Designing a minibinder for a Microthrix PemK/MazF toxin

The target, a PemK/MazF family toxin from a Microthrix type II toxin-antitoxin system: MMPKDGWRLHCQPTSRQSARWPIGDPPRTSRTGPMQHGEIWFAETPGGDRPVLVLTRDPVADRIGSVVVAAITRTVRGLVSELDLNPGDGVPTDCVVNFDNIHTIPRSAFRRQITQLEPSRLRQACQTLRDATGC

The starting 69-residue minibinder: QPDIREITFDEDLSRDELRDAVRDYVRRNPSRESTIEINVEWRERGRERDAWVSINRDDLDDVDIMYFD

Predicted complex (target, then binder):
Amino acid sequence: MMPKDGWRLHCQPTSRQSARWPIGDPPRTSRTGPMQHGEIWFAETPGGDRPVLVLTRDPVADRIGSVVVAAITRTVRGLVSELDLNPGDGVPTDCVVNFDNIHTIPRSAFRRQITQLEPSRLRQACQTLRDATGC
Amino acid sequence: QPDIREITFDEDLSRDELRDAVRDYVRRNPSRESTIEINVEWRERGRERDAWVSINRDDLDDVDIMYFD
């Protein structure tokens, strides 16, 4: 049975929470819309629902029926095929893009856009992909 | 940049209770961004757990969770 008075919240980390900031650009509302190379999305993958990094190139990423992604996970193995992410990248905790875990998934599997990697980070991701694939 | 948070519930919670607790937390702590990305920690049957929760400010039933081992 759920407590009626809410949950005990402990050690809440600091975060930017201000109602005074503009409620600006809404990201995608609940539909699949244009997506771009280098975006991070929550999506349904064969390995389970999880964040993924969009690898398919622009402008094809927005047009093709199935899109190539790399899975994001918390498990860090220290491999050359992993790109470390941190909250500066728009993720809530330290995690990795695992370029040994690449899928082609349908556009209908994309649920919610989370963020877009900065250009310099996306260049690092592309280099990590090259390393992972032996190219 | 999404709204990024790290929270801890000091309770033993089932996964259904965790989902409800996160919704209640966001309702009480609204965001100016349309999505909120949360690293949440809690205990499940005495075992420490964490997860990445992604939730829609404008529809709190629109929530996705990736549980970390």

The binder's strands cover a largely nonpolar target surface formed by Phe42, Pro51, Val91, Pro92 and Ile114, flanked by Arg74 and Arg112. The binder also touches the target's N-terminal stretch around Trp7. All structures and outcomes here are a model's predictions, plausible but untested by experiment.

Replacements are always in the binder. Each mutant is compared with the parent sequence, the best design so far.

1. What do Gln1→Met, Asp20→Asn and Asp62→Gly do? Gln1 and Asp20 only graze the target, while Asp62 forms a salt bridge with its Arg112. Computed binding goes down. Gly62 keeps a backbone hydrogen bond to that arginine, but the charge pairing is gone, which may explain the decline.

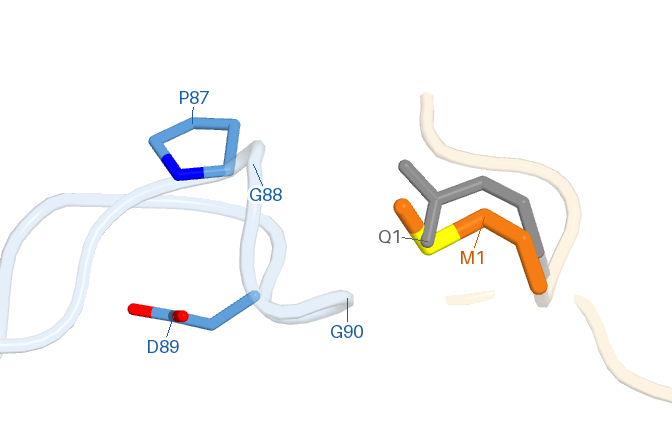
Gln1→Met near target Gly88 and Gly90, with the old side chain gray, the new one orange and target residues blue. The close-ups each come from a single predicted structure, whose polar contacts are dashed; only those that persist from model to model count as bonds in the text.

2. How do Leu13→Val, Arg28→Phe and Met66→Thr fare? Leu13 rests on target Trp7, Arg28 hydrogen-bonds to target Asp5, and Met66 lies against target Arg50 and Pro51. The modelled interface deteriorates sharply, leaving no reliable pose. Shorter side chains at 13 and 66 may give up useful packing.

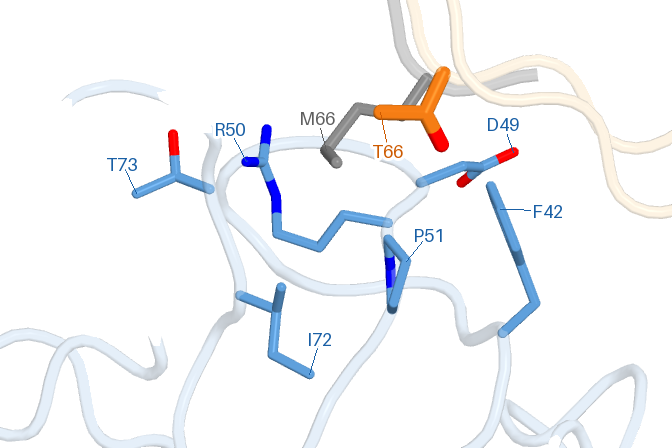
Met66→Thr, overlaid on the parent's pose near target Arg50 and Pro51.

3. What about Glu11→Leu, Leu13→Ile and Arg32→Asp? Glu11 and Leu13 touch target Trp7, Glu11 also hydrogen-bonds to target Arg8, and Arg32 sits near the like-charged target Arg16. This mutant underperforms badly in silico and cannot be placed with confidence. Losing Glu11's polar contact may outweigh any relief of repulsion.

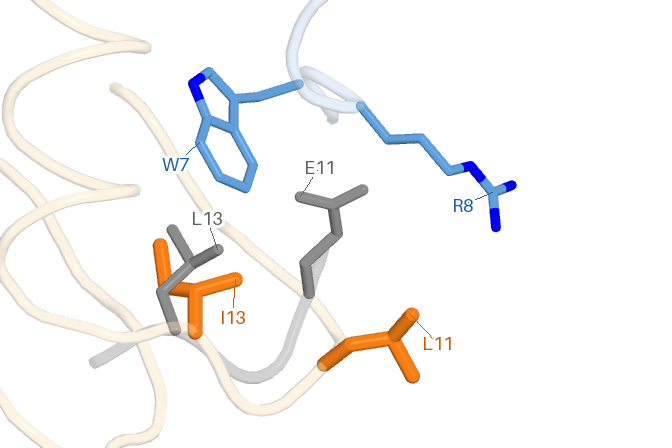
Glu11→Leu and Leu13→Ile, overlaid on the parent's pose near target Trp7 and Arg8.

4. What follows from Arg28→Lys, Asn29→Ser and Asp50→Ser? Arg28 bonds to the backbone of target Asp5, Asn29 has no steady partner, and Asp50 pairs with target Arg74. The set is predicted to diminish binding greatly, and no dependable pose emerges. Serine's inability to form that salt bridge is one possible cause.

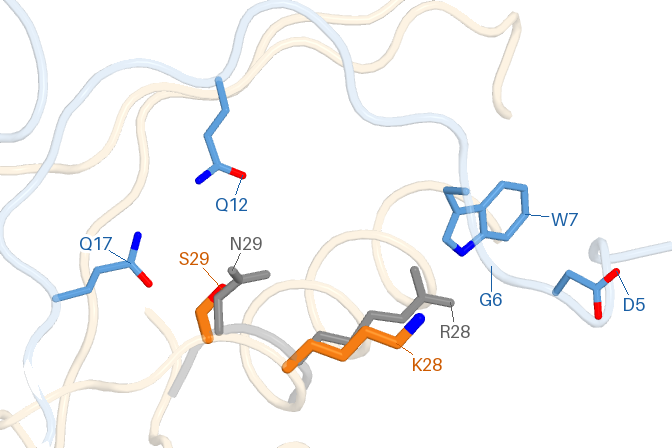
Arg28→Lys and Asn29→Ser, overlaid on the parent's pose near target Asp5 and Trp7.

5. How does the binder respond to Arg5→His, Glu6→Leu and Thr35→Ser? The first two brush target Pro92 and Gln12, respectively, and Thr35 leans on target Arg112. The modelled interface improves, making this the parent sequence. In a shifted pose, Ser35 hydrogen-bonds to the backbone of target Ile114, Asp62 pairs with target Arg111, and Met66 reaches target Phe42. These gains may outweigh the backbone bonds lost at target Arg8 and His10.

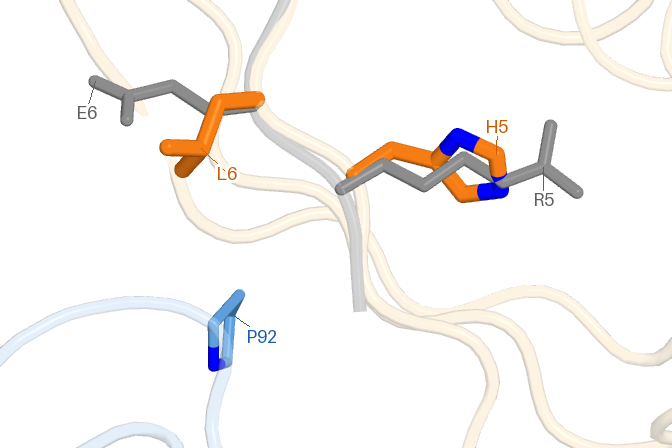
Arg5→His and Glu6→Leu, shown with target Pro92.

6. What happens with Ile4→Lys, Arg28→His and Asn56→Glu? Ile4 nestles against target Pro87, Gly90 and Pro92, Arg28 now lacks a steady contact, and Asn56 grazes target Arg112. Computed binding falls steeply, with no trustworthy pose. A charged lysine probably suits that nonpolar patch poorly.

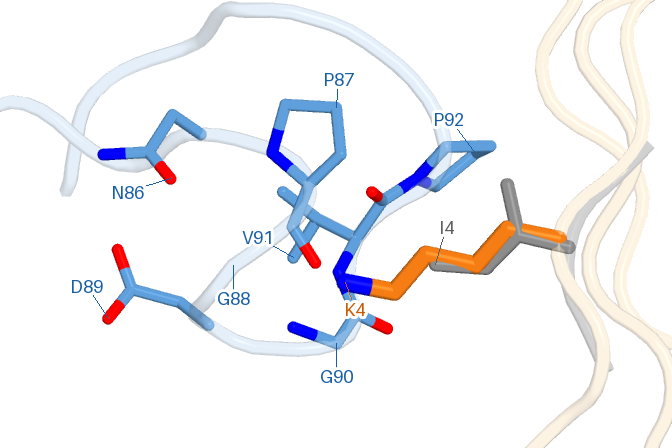
Ile4→Lys, overlaid on the parent's pose near target Pro87, Gly90 and Pro92.

7. Where do Tyr25→Leu, Asp59→Glu and Phe68→Tyr lead? Tyr25 skims target Cys11, Asp59 has no regular partner, and Phe68 lies on target Arg74 and Thr93. They are expected to hurt considerably. Leu25 finds target Leu9, but Tyr68 loses the threonine and binder Ala21 leaves target Trp7. The added hydroxyl at 68 may be unwelcome.

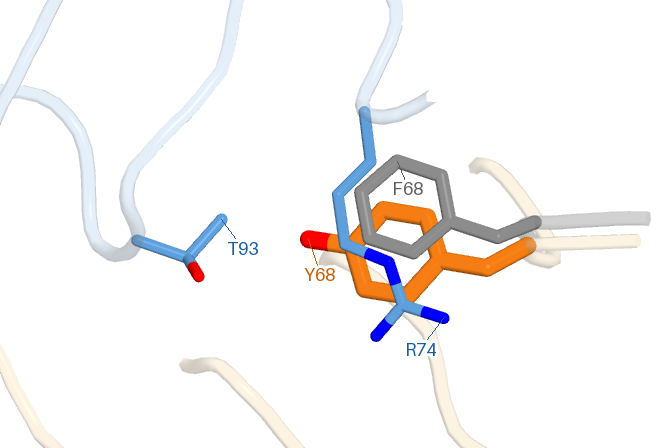
Phe68→Tyr beside target Arg74 and Thr93.

8. What is the effect of Gln1→Leu, Ser34→Gly and Phe68→Ser? Of these, only Phe68 has firm contacts, with target Arg74 and Thr93. The mutant heavily underperforms in silico, and its placement is uncertain. Removing the aromatic ring plausibly costs important packing.

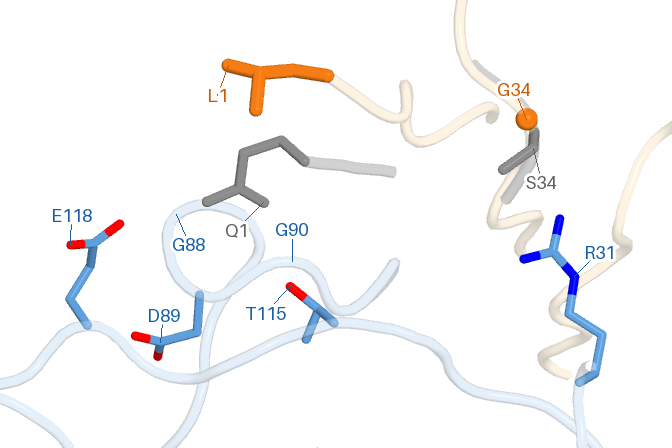
Gln1→Leu and Ser34→Gly, overlaid on the parent's pose with target Arg31, Gly90 and Thr115.

9. How about Arg28→Val, Asp50→Gln and Asp69→Gln? Arg28 has no stable partner, while Asp50 pairs with target Arg74 and Asp69 brushes it. Computed binding drops a long way, without a convincing pose. Neutralizing both acids near that arginine is a likely contributor.

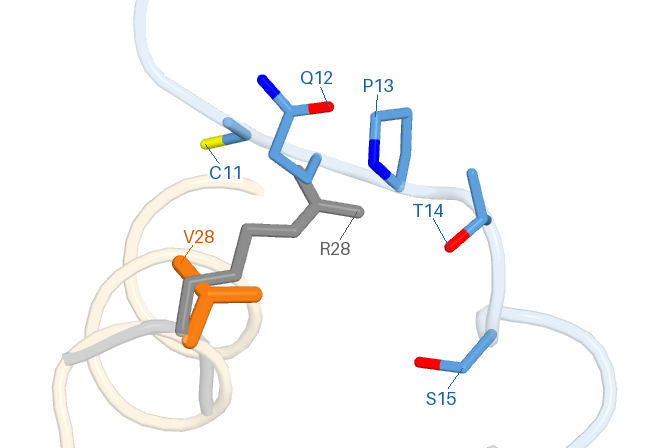
Arg28→Val, overlaid on the parent's pose near target Cys11 through Ser15.

10. What comes of His5→Arg, Leu6→Asn and Asp50→Glu? His5 and Leu6 make no lasting contact, and Asp50 holds the salt bridge to target Arg74. The trio is predicted to boost binding and is carried forward. The pose shifts, Glu50 preserves the bridge, and Asn6 makes a backbone hydrogen bond with target Gln12. Adding that bond while keeping the charge may explain the gain.

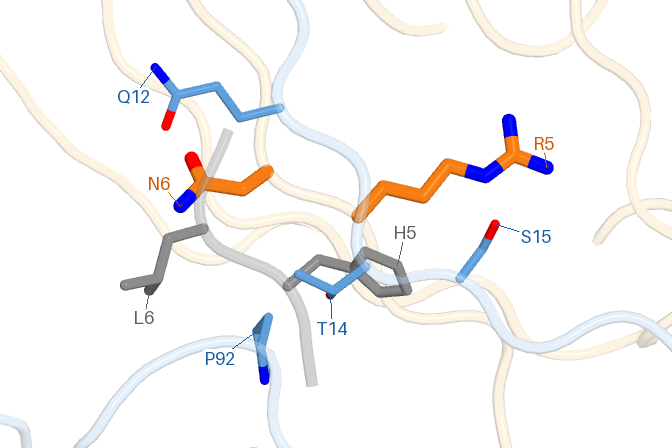
His5→Arg and Leu6→Asn near target Gln12, Thr14 and Pro92.

11. How do Gln1→Pro, Ile4→Asn and Met66→Trp perform? Gln1 has only glancing contacts, Ile4 sits on target Pro87 and Gly90 through Pro92, and Met66 covers target Phe42, Arg50 and Pro51. The modelled interface deteriorates. Trp66 extends to target Ile72, Thr73 and Arg74, and Asn4 bonds to the backbone of target Val91. Losing Ile4's nonpolar packing, and Asp62's bridge to target Arg111, may cost more.

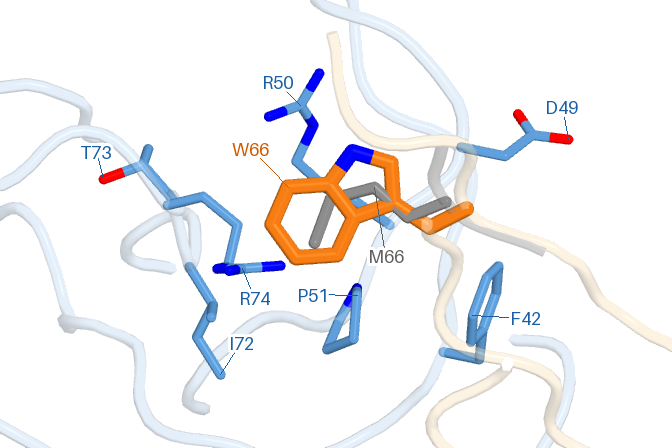
Met66→Trp among target Phe42, Arg50, Pro51 and Ile72 through Arg74.

12. What if Gln1→Pro and Met66→Trp come with Glu37→Asn and Asn39→Phe? Gln1 and Met66 start as before, Glu37 touches target Pro92 and Ile114, and Asn39 touches target Pro92 and Thr93. Computed binding goes up, and this becomes the parent sequence. Trp66 again spreads widely, while Asn37 and Phe39 keep their predecessors' partners. Retaining Ile4, removing a charge beside nonpolar residues and laying a ring against proline could each contribute.

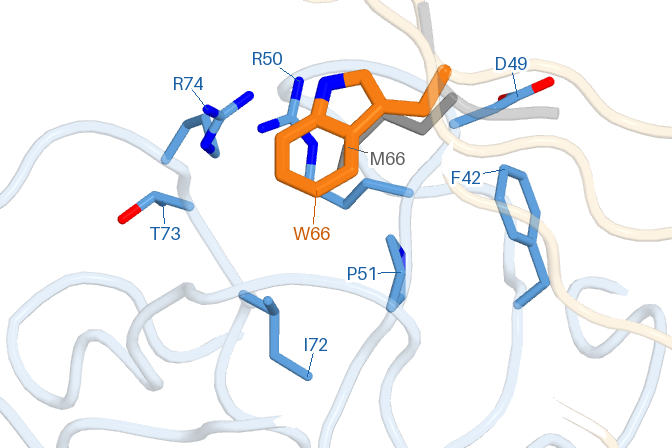
Met66→Trp with target Phe42, Pro51, Thr73 and Arg74.

13. What do Asn6→Ser, Phe39→Tyr and Asp64→Leu bring? Asn6 now merely skims the target, and Phe39 covers its Pro92 and Thr93. Asp64 touches target Phe42 and pairs with target Arg112, but lies near the acidic target Asp49. Predicted binding is about level, so the parent sequence stays. Tyr39 keeps the same partners, and Leu64 rests against target Phe42, Arg111 and Arg112. Packing and reduced repulsion may offset the lost bridge.

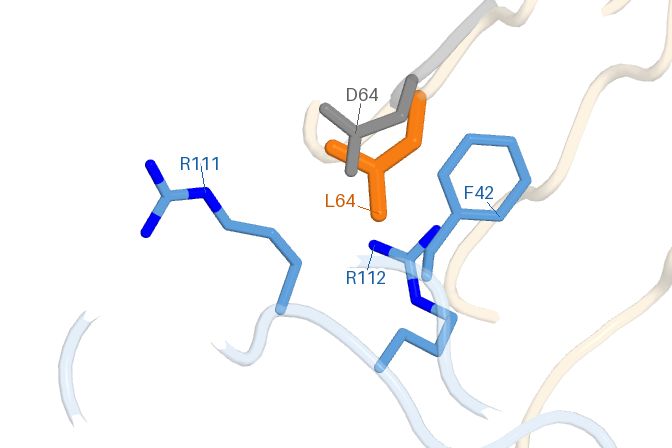
Asp64→Leu beside target Phe42, Arg111 and Arg112.

14. How do Tyr25→Phe, Ser54→Asn and Phe68→Tyr turn out? Tyr25 grazes target Cys11, Ser54 touches target Phe42 and hydrogen-bonds to target Arg112, and Phe68 meets target Arg74 and Thr93. The modelled interface deteriorates markedly. Asn54 and Tyr68 keep those contacts, though the shifted binder loses Pro2's contact with target Thr115 and Asn37's with target Ile114. The contacts do not readily explain so large a drop.

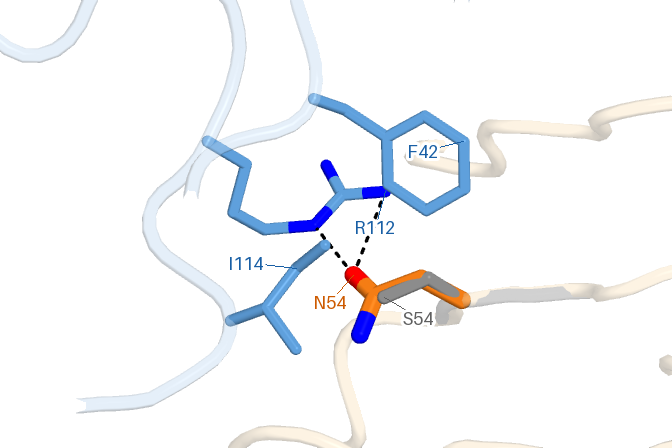
Ser54→Asn near target Phe42, Arg112 and Ile114.

15. What results from Ile4→Thr, Arg5→Tyr and Phe39→Trp? All three old residues touch target Pro92, Arg5 only lightly. The combination is expected to hurt substantially. Trp39 reaches target Arg74, while Trp66 loses that arginine, Phe68 loses target Thr93, and Thr4 misses target Pro87. The larger ring may crowd its aromatic neighbors.

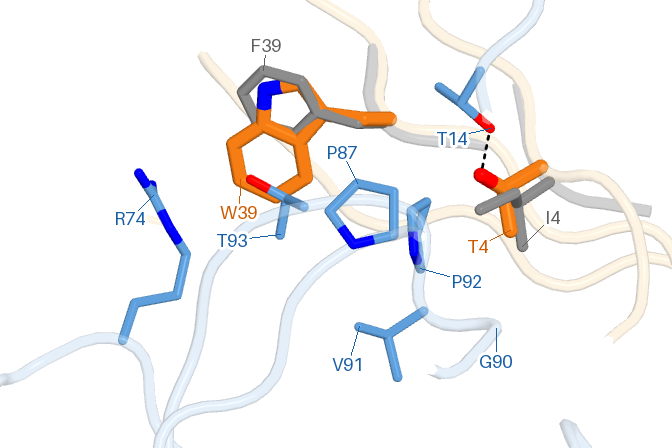
Ile4→Thr and Phe39→Trp with target Arg74, Pro87, Pro92 and Thr93.

16. What about Pro1→Met, Ile4→Phe and Trp66→Tyr? Pro1 has no steady partner, Ile4 sits against target Pro87 and Gly90 through Pro92, and Trp66 stretches between target Phe42 and Arg74. This mutant strongly underperforms in silico. Tyr66 hydrogen-bonds to target Arg50 but gives up target Ile72 and Arg74, while Phe4 loses target Pro87. A poorer fit at either position could be responsible.

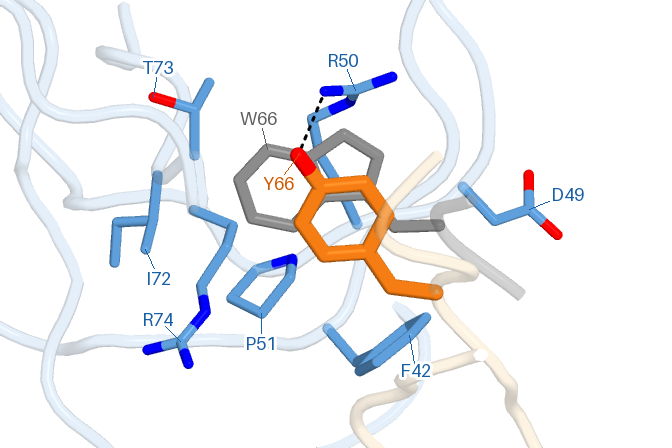
Trp66→Tyr near target Arg50, Ile72 and Arg74.

The best design is mutant 12, which far outperforms the start in silico and has a confidently predicted interface. It carries Gln1→Pro, Glu6→Asn, Thr35→Ser, Glu37→Asn, Asn39→Phe, Asp50→Glu and Met66→Trp.

Its sequence: PPDIRNITFDEDLSRDELRDAVRDYVRRNPSRESSINIFVEWRERGREREAWVSINRDDLDDVDIWYFD

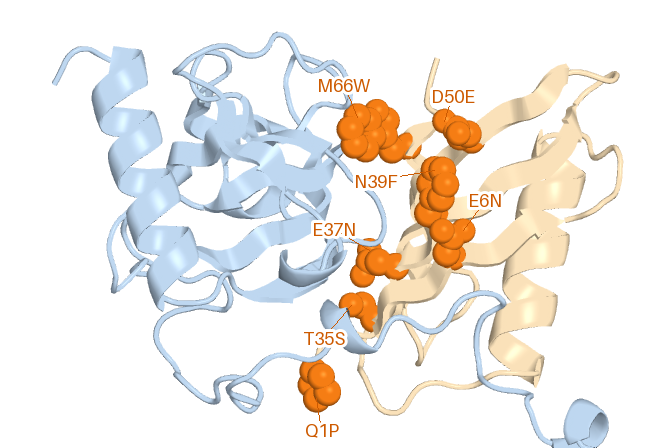
The final complex, with the target pale blue, the binder pale orange and side chains that differ from the start as orange spheres.

Because the replacements come in groups, preferences at single positions are inferences. The predictions favor a nonpolar center: binder Ile4, Phe39 and Trp52 around target Pro92, Trp66 across target Phe42, Pro51 and Ile72 through Arg74, and Phe68 on target Arg74 and Thr93. Around it, they favor acids at binder positions 50 and 62 for target Arg74 and Arg112, and small hydrogen-bonding serines at 35 and 54 along the target's Arg112 strand.

They disfavor mutants that neutralize those acids, make position 4 polar or aromatic, or swap Phe68 for tyrosine or serine. Every mutant replacing binder Arg28 also fares poorly in the model, so it is best left alone, even though it has no steady target contact in the final design.